The target is a DUF3221 domain-containing protein from Bacillaceae.

Target sequence: MKRIITFSTIFCFSLILSSCNKEPLITEEYSIMQVYIEGQIVLETENKENIGEVIKKINTESRETTHEMSLPDPIGKIVFKNNKQNLTAYLYGSGNVTVDVYIVDTGFEF

Starting minibinder: DLSELSPRDRRAFRAFVRREFRRHNGRFTREELRFLLLQVKWFLRRRGASPEAIARVRAAVAAAVLSQ

Predicted starting complex, target first:
Amino acid sequence: MKRIITFSTIFCFSLILSSCNKEPLITEEYSIMQVYIEGQIVLETENKENIGEVIKKINTESRETTHEMSLPDPIGKIVFKNNKQNLTAYLYGSGNVTVDVYIVDTGFEF
Amino acid sequence: DLSELSPRDRRAFRAFVRREFRRHNGRFTREELRFLLLQVKWFLRRRGASPEAIARVRAAVAAAVLSQ
């Protein structure tokens, strides 16, 4: 009884906090990912598992809106491609990326 | 003040801040400073700095910018 109640209480609290989490920024699946740094392509992959892990990191890491910030020019970009569309995440010197109005603490090192 | 970081990470952090100060000639708008302080926070957090160390460093960076 005591172990079960304590575990359930912590579990329910964690689920409530998780249900208040942020929406994914990237909802489509992509088949190609290209990384550009200073205008030069430095990586291109069609590996869906690797692409998915990059997207998952963008969707799950800490983010902030950029509307109260003045960002420098990006140093590069990540371009996701599929049959319907391209999506661009701009890359900064810290390894963080912007998607839409958000900057995300991804810390990528390409 | 960055004793919590490895020597390599301390060097990387100082290089990062130095590059940002050079890019701005040491002068930041309020909006540019907000971006800088967010990047400082995330740089240090990703490398394991405590919240207290991060707050001290952010304050020191802000003070350095505002003293210009």

All structures and outcomes here are predicted by computer, and none has been checked by experiment.

## Design 1

What happens with L38I, in the binder's second helix?

Result: The swap is expected to hurt badly. Leu38 rests against the target's Glu64 and Met69, and with isoleucine there is no reliable model of the complex. Branching closer to the backbone may fit poorly in these surroundings.

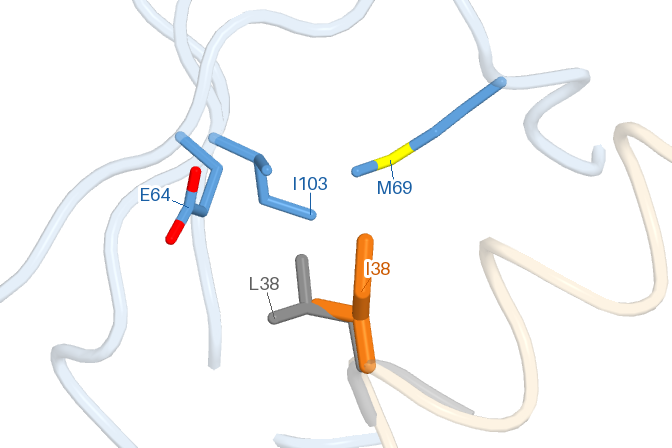
L38I overlaid on the earlier pose near Glu64, Met69 and Ile103, with the old side chain gray, the new one orange and target residues blue. Here and below, any dashes link polar atoms that lie close in one sampled model; the text follows the consensus of the predictions, so the two can differ.

## Design 2

How does E32A+W42Y fare, on the same helix?

Result: A large setback is expected, with no dependable pose. Glu32 only grazes the target's Ser70, whereas Trp42 spreads across target residues Ser62 to Glu64, Asn96, and Ile103 to Asp105. Tyrosine's smaller ring may cover too little, though either swap could be responsible.

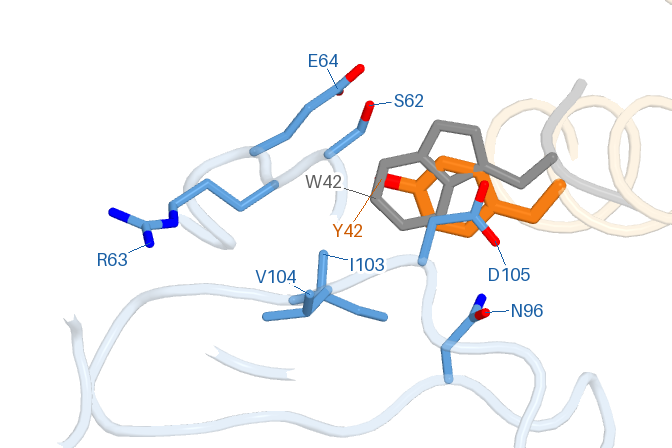
W42Y beside the target's Ser62 to Glu64, Asn96, and Ile103 to Asp105.

## Design 3

What about E31W+W42K?

Result: This pair should hurt severely. Glu31 lies against target residues Glu68 to Ser70, with a backbone-to-backbone hydrogen bond to Ser70. Tryptophan could crowd that close approach, while lysine lacks the broad face of Trp42. The model finds no convincing placement.

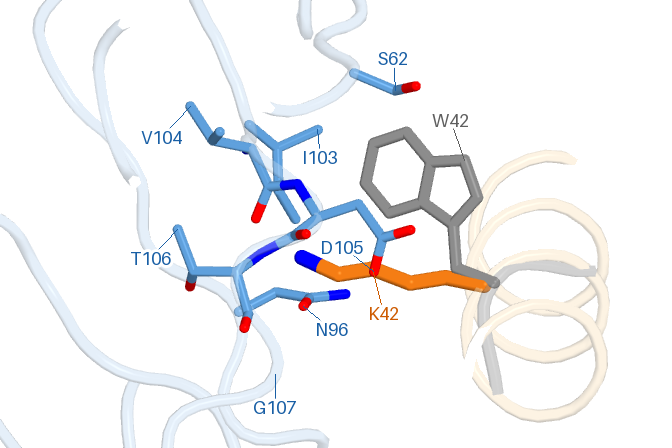
W42K overlaid on the earlier pose near the target's Ser62, Asn96, and Ile103 to Gly107.

## Design 4

What does R23F+F35M do, with one swap in each helix?

Result: It is expected to hurt greatly. Arg23 leans on the target's Pro72, and Phe35 sits among its Met69, Leu71, Pro72 and Ile103. That nonpolar patch may prefer a rigid ring to flexible methionine, but the new pose is uncertain and the swaps cannot be separated.

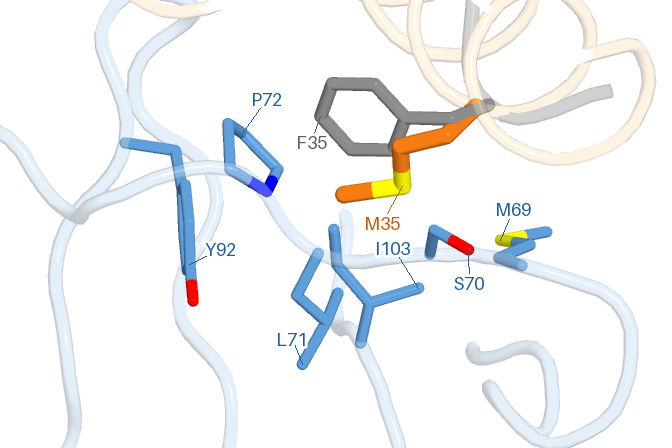
F35M among the target's Met69 to Pro72, Tyr92 and Ile103.

## Design 5

How does L38M compare with the incumbent, the best design so far?

Result: Expect it to hurt considerably. Methionine keeps leucine's nonpolar character beside the target's Glu64 and Met69, yet yields no trustworthy complex. Being nonpolar is apparently not enough here.

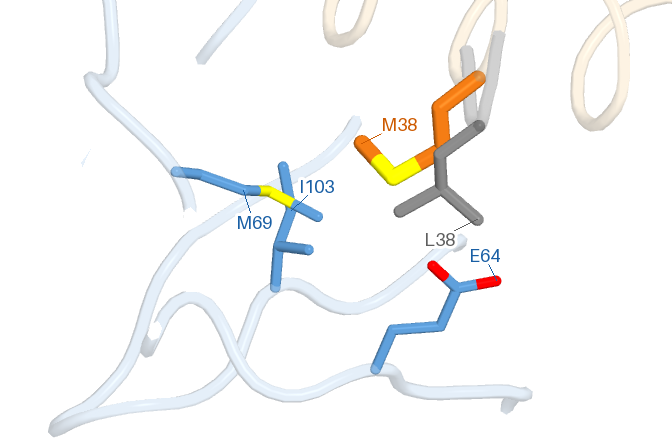
L38M next to the target's Glu64, Met69 and Ile103.

## Design 6

What if two binder glutamates turn nonpolar, in E31I+E32L?

Result: The expected harm is large, and the binder's placement becomes unclear. Both positions border the target's Ser70. Branched isoleucine might obstruct the backbone hydrogen bond that Glu31 makes there, although Leu32 could also contribute.

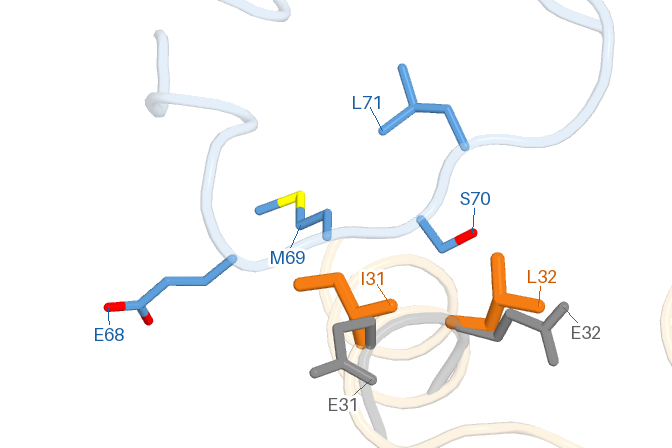
E31I+E32L overlaid on the earlier pose along the target's Glu68 to Leu71.

## Design 7

Where does R34A+W42D leave us?

Result: These swaps are expected to hurt, and they give no reliable pose. Alanine cannot keep Arg34's salt bridge with the target's Glu68. Aspartate replaces the large Trp42 ring with a negative charge near the target's acidic Glu64 and Asp105. Either change could be costly.

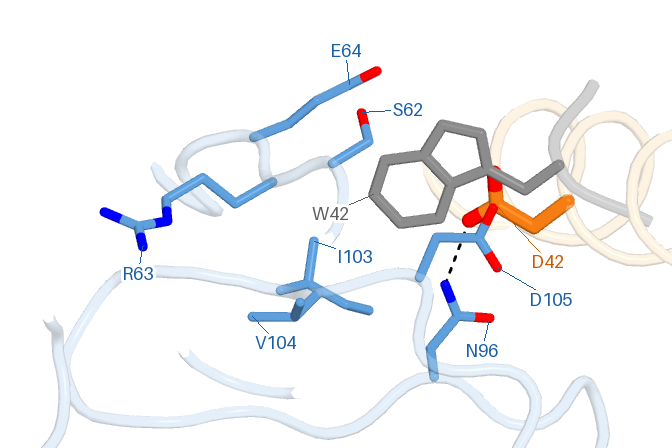
W42D facing the target's Ser62 to Glu64, Asn96, and Ile103 to Asp105.

## Design 8

What comes of F35L+R45H?

Result: The pair is expected to hurt a great deal, leaving the complex poorly defined. Leucine offers the target's nonpolar patch less surface than Phe35. Histidine, shorter and mostly neutral, is unlikely to reproduce Arg45's hydrogen bond to the target's Ser62 or its salt bridge with Asp105.

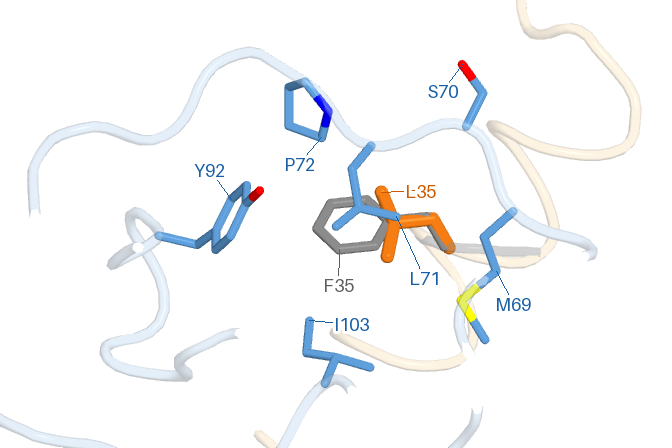
F35L overlaid on the earlier pose near the target's Met69 to Pro72, Tyr92 and Ile103.

## Design 9

And E31G+L38I?

Result: This combination is expected to help, and it becomes the incumbent. Gly31 gives up glutamate's packing but keeps the backbone hydrogen bond to the target's Ser70. Ile38 touches the target's Glu64 but no longer Met69. The binder's Arg34 trades its Glu68 salt bridge for hydrogen bonds to Thr65 and to the backbones of Thr65 and His67, while its Gln39 loses a bond to Asn96.

Since L38I alone does badly, glycine makes the difference in this background. Removing the side chain may let the helix settle against the target's loop, and it takes a negative charge away from the target's Glu68.

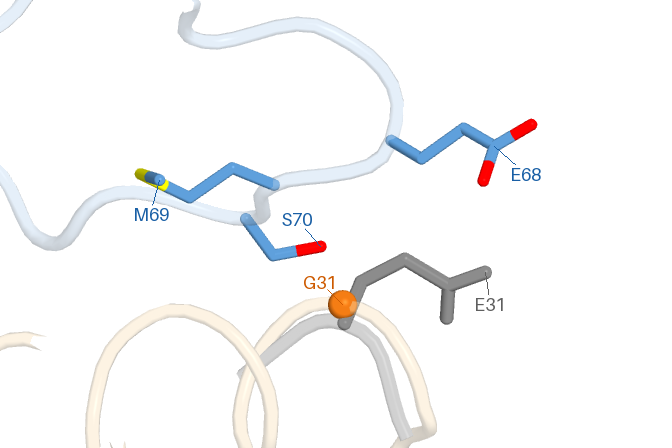
E31G beside the target's Glu68, Met69 and Ser70.

## Design 10

Starting from this incumbent, what does F35I+Q39N do?

Result: It should hurt sharply, and no credible pose emerges. Isoleucine removes the Phe35 ring from the target's nonpolar patch. Asparagine, one carbon shorter than Gln39, may fall short of its hydrogen-bond partner, the target's Ser94.

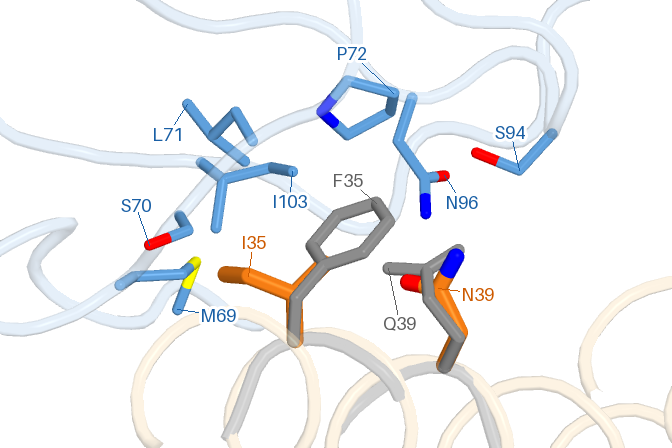
F35I+Q39N overlaid on the earlier pose near the target's Met69 to Pro72, Ser94, Asn96 and Ile103.

## Design 11

How about E32M+R45H?

Result: Together they are expected to hurt. Met32, like glutamate, just brushes the target's Ser70, but His45 holds neither of arginine's links to Ser62 and Asp105. The binder's Trp42 gains contact with Ser62, while its Arg34 and Gln39 lose hydrogen bonds. The histidine is the likelier cause, though it is never tried alone.

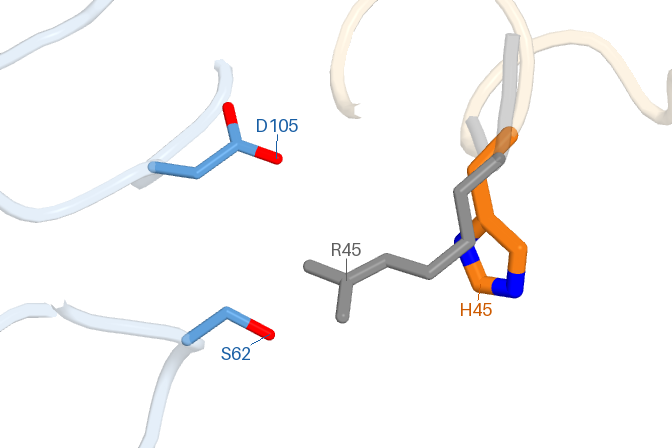
R45H near the target's Ser62 and Asp105.

## Design 12

What does one added hydroxyl do, in F35Y?

Result: The swap is expected to help, giving a new incumbent that retains Gly31 and Ile38. Tyr35 keeps the ring's contacts with the target's Met69, Leu71, Pro72 and Ile103, and adds hydrogen bonds to Ser94 and Asn96. Tyrosine seems to suit a nonpolar patch with a polar rim.

Elsewhere on the binder, Trp42 gains contact with Ser62, Gln39 loses its bond to Ser94, and Arg45 loses its salt bridge with Asp105. The gains apparently outweigh these losses.

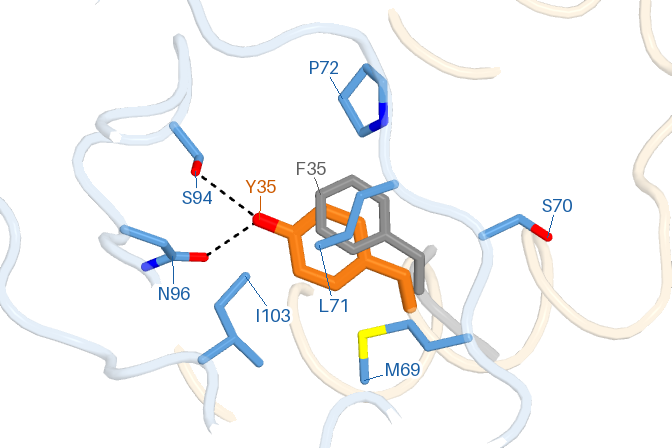
F35Y among the target's Met69 to Pro72, Ser94, Asn96 and Ile103.

## Design 13

With Tyr35 in place, how does E32N+Q39N fare?

Result: A steep decline is expected, with the pose left in doubt. Glu32 only skims the target's Ser70, and Gln39 its Ser94 and Asn96, so lost contacts explain little. Asparagine is a poor helix former, and two of them might unsettle this helix.

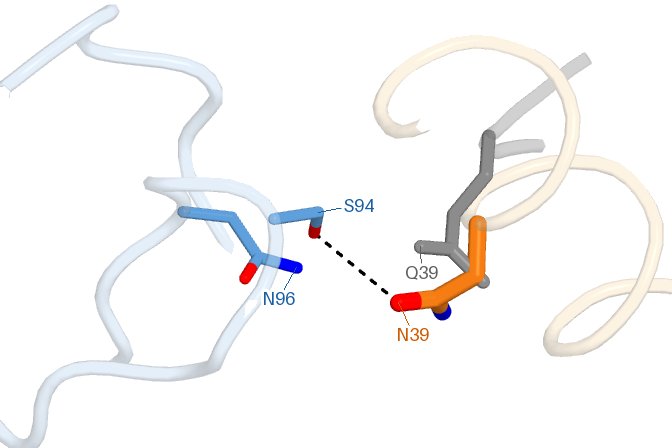
Q39N beside the target's Ser94 and Asn96.

## Design 14

What happens when R34K exchanges one positive side chain for another?

Result: The exchange is expected to hurt. Lys34 still lies against the target's Glu68 and Met69 and bonds to the His67 backbone, but both hydrogen bonds to Thr65 disappear. The binder's Ile38 picks up contact with Met69. Arginine's forked tip can probably bridge more partners than lysine's single amino group.

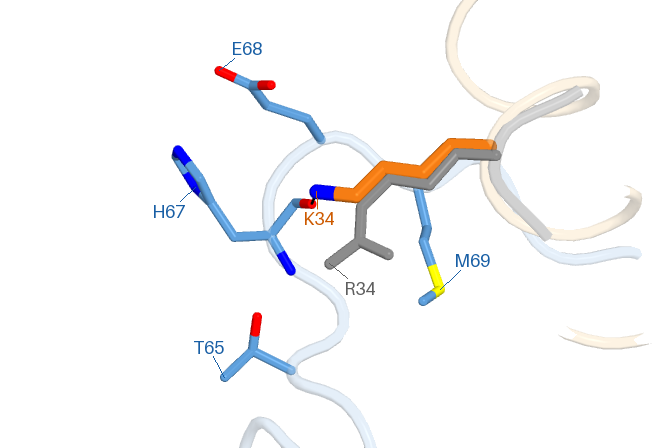
R34K near the target's Thr65, His67, Glu68 and Met69.

## Design 15

What is the effect of Q39H?

Result: Histidine is expected to hurt substantially. Where Gln39 makes only faint contact, His39 bonds to the target's Asn96 and presses on Ile103, and the binder's Arg45 regains its Asp105 salt bridge. But Tyr35 loses Ile103 and both its hydrogen bonds, to Ser94 and Asn96. The new ring appears to compete with a more valuable neighbor.

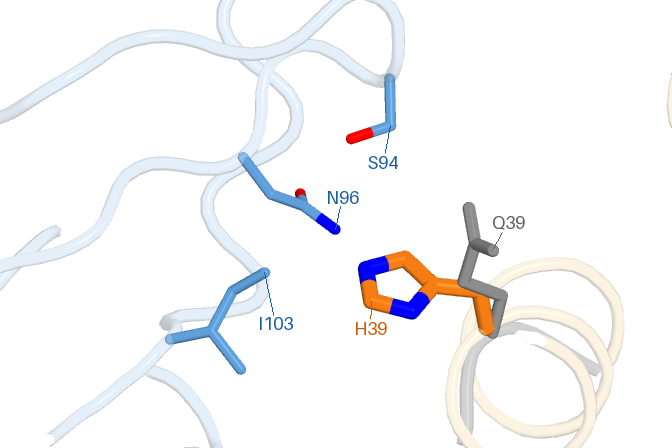
Q39H next to the target's Ser94, Asn96 and Ile103.

## Design 16

What follows from I38T+R46I?

Result: These swaps are expected to hurt heavily, and the model cannot place the binder with confidence. Threonine is smaller and more polar than Ile38, which rests on the target's Glu64. Isoleucine cannot make Arg46's salt bridge with the target's Asp105. Their separate effects are unknown.

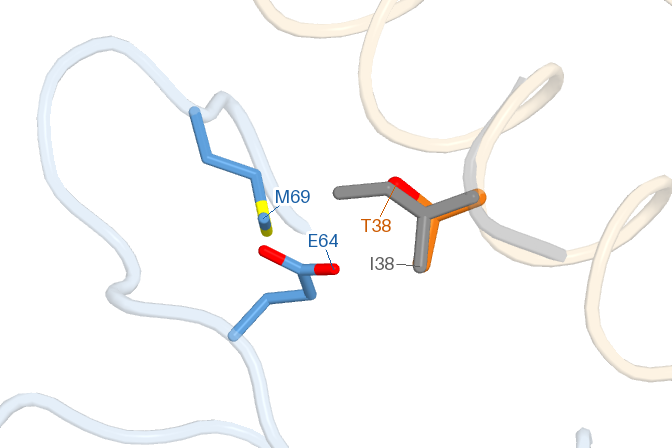
I38T overlaid on the earlier pose near the target's Glu64 and Met69.

## What the predictions favor

The best overall is design 12, carrying E31G+F35Y+L38I. It is predicted to be far better than the start, with a confidently modelled interface.

Final sequence: DLSELSPRDRRAFRAFVRREFRRHNGRFTRGELRYLLIQVKWFLRRRGASPEAIARVRAAVAAAVLSQ

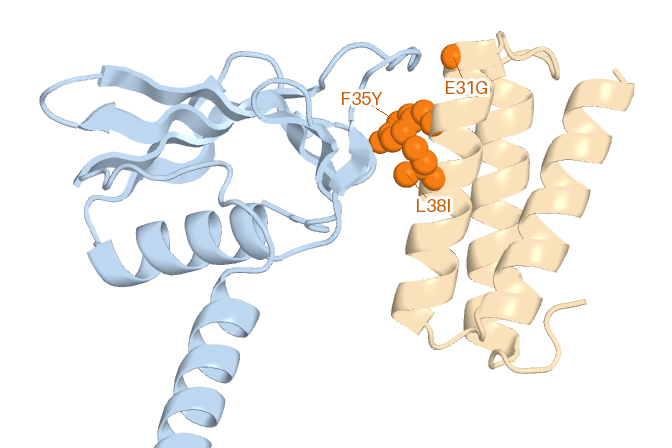
The whole final complex, with the target pale blue, the binder pale orange and the side chains that differ from the start as orange spheres.

The predictions favor a second helix with two aromatic anchors. Tyr35 covers the target's Met69, Leu71, Pro72 and Ile103 while bonding to Ser94 and Asn96, and Trp42 spans the strands around Glu64 and Ile103. Glycine at binder position 31 preserves a backbone bond to Ser70, and isoleucine at 38 does well only in its company.

Long, positive binder side chains complete the interface: Arg34 bonds to the target's Thr65 and His67, Arg45 bonds to Ser62, and Lys41 and Arg46 pair with Glu64 and Asp105, respectively. From the first helix, Arg23 rests on the target's Pro72.

On the binder, the predictions argue against lysine at 34 and against histidine at 39, where glutamine leaves Tyr35 undisturbed. Less certainly, because these swaps come in pairs, they discourage bulky nonpolar residues at 31, losing the ring at 35, asparagine at 39, and replacing Trp42, Arg45 or Arg46.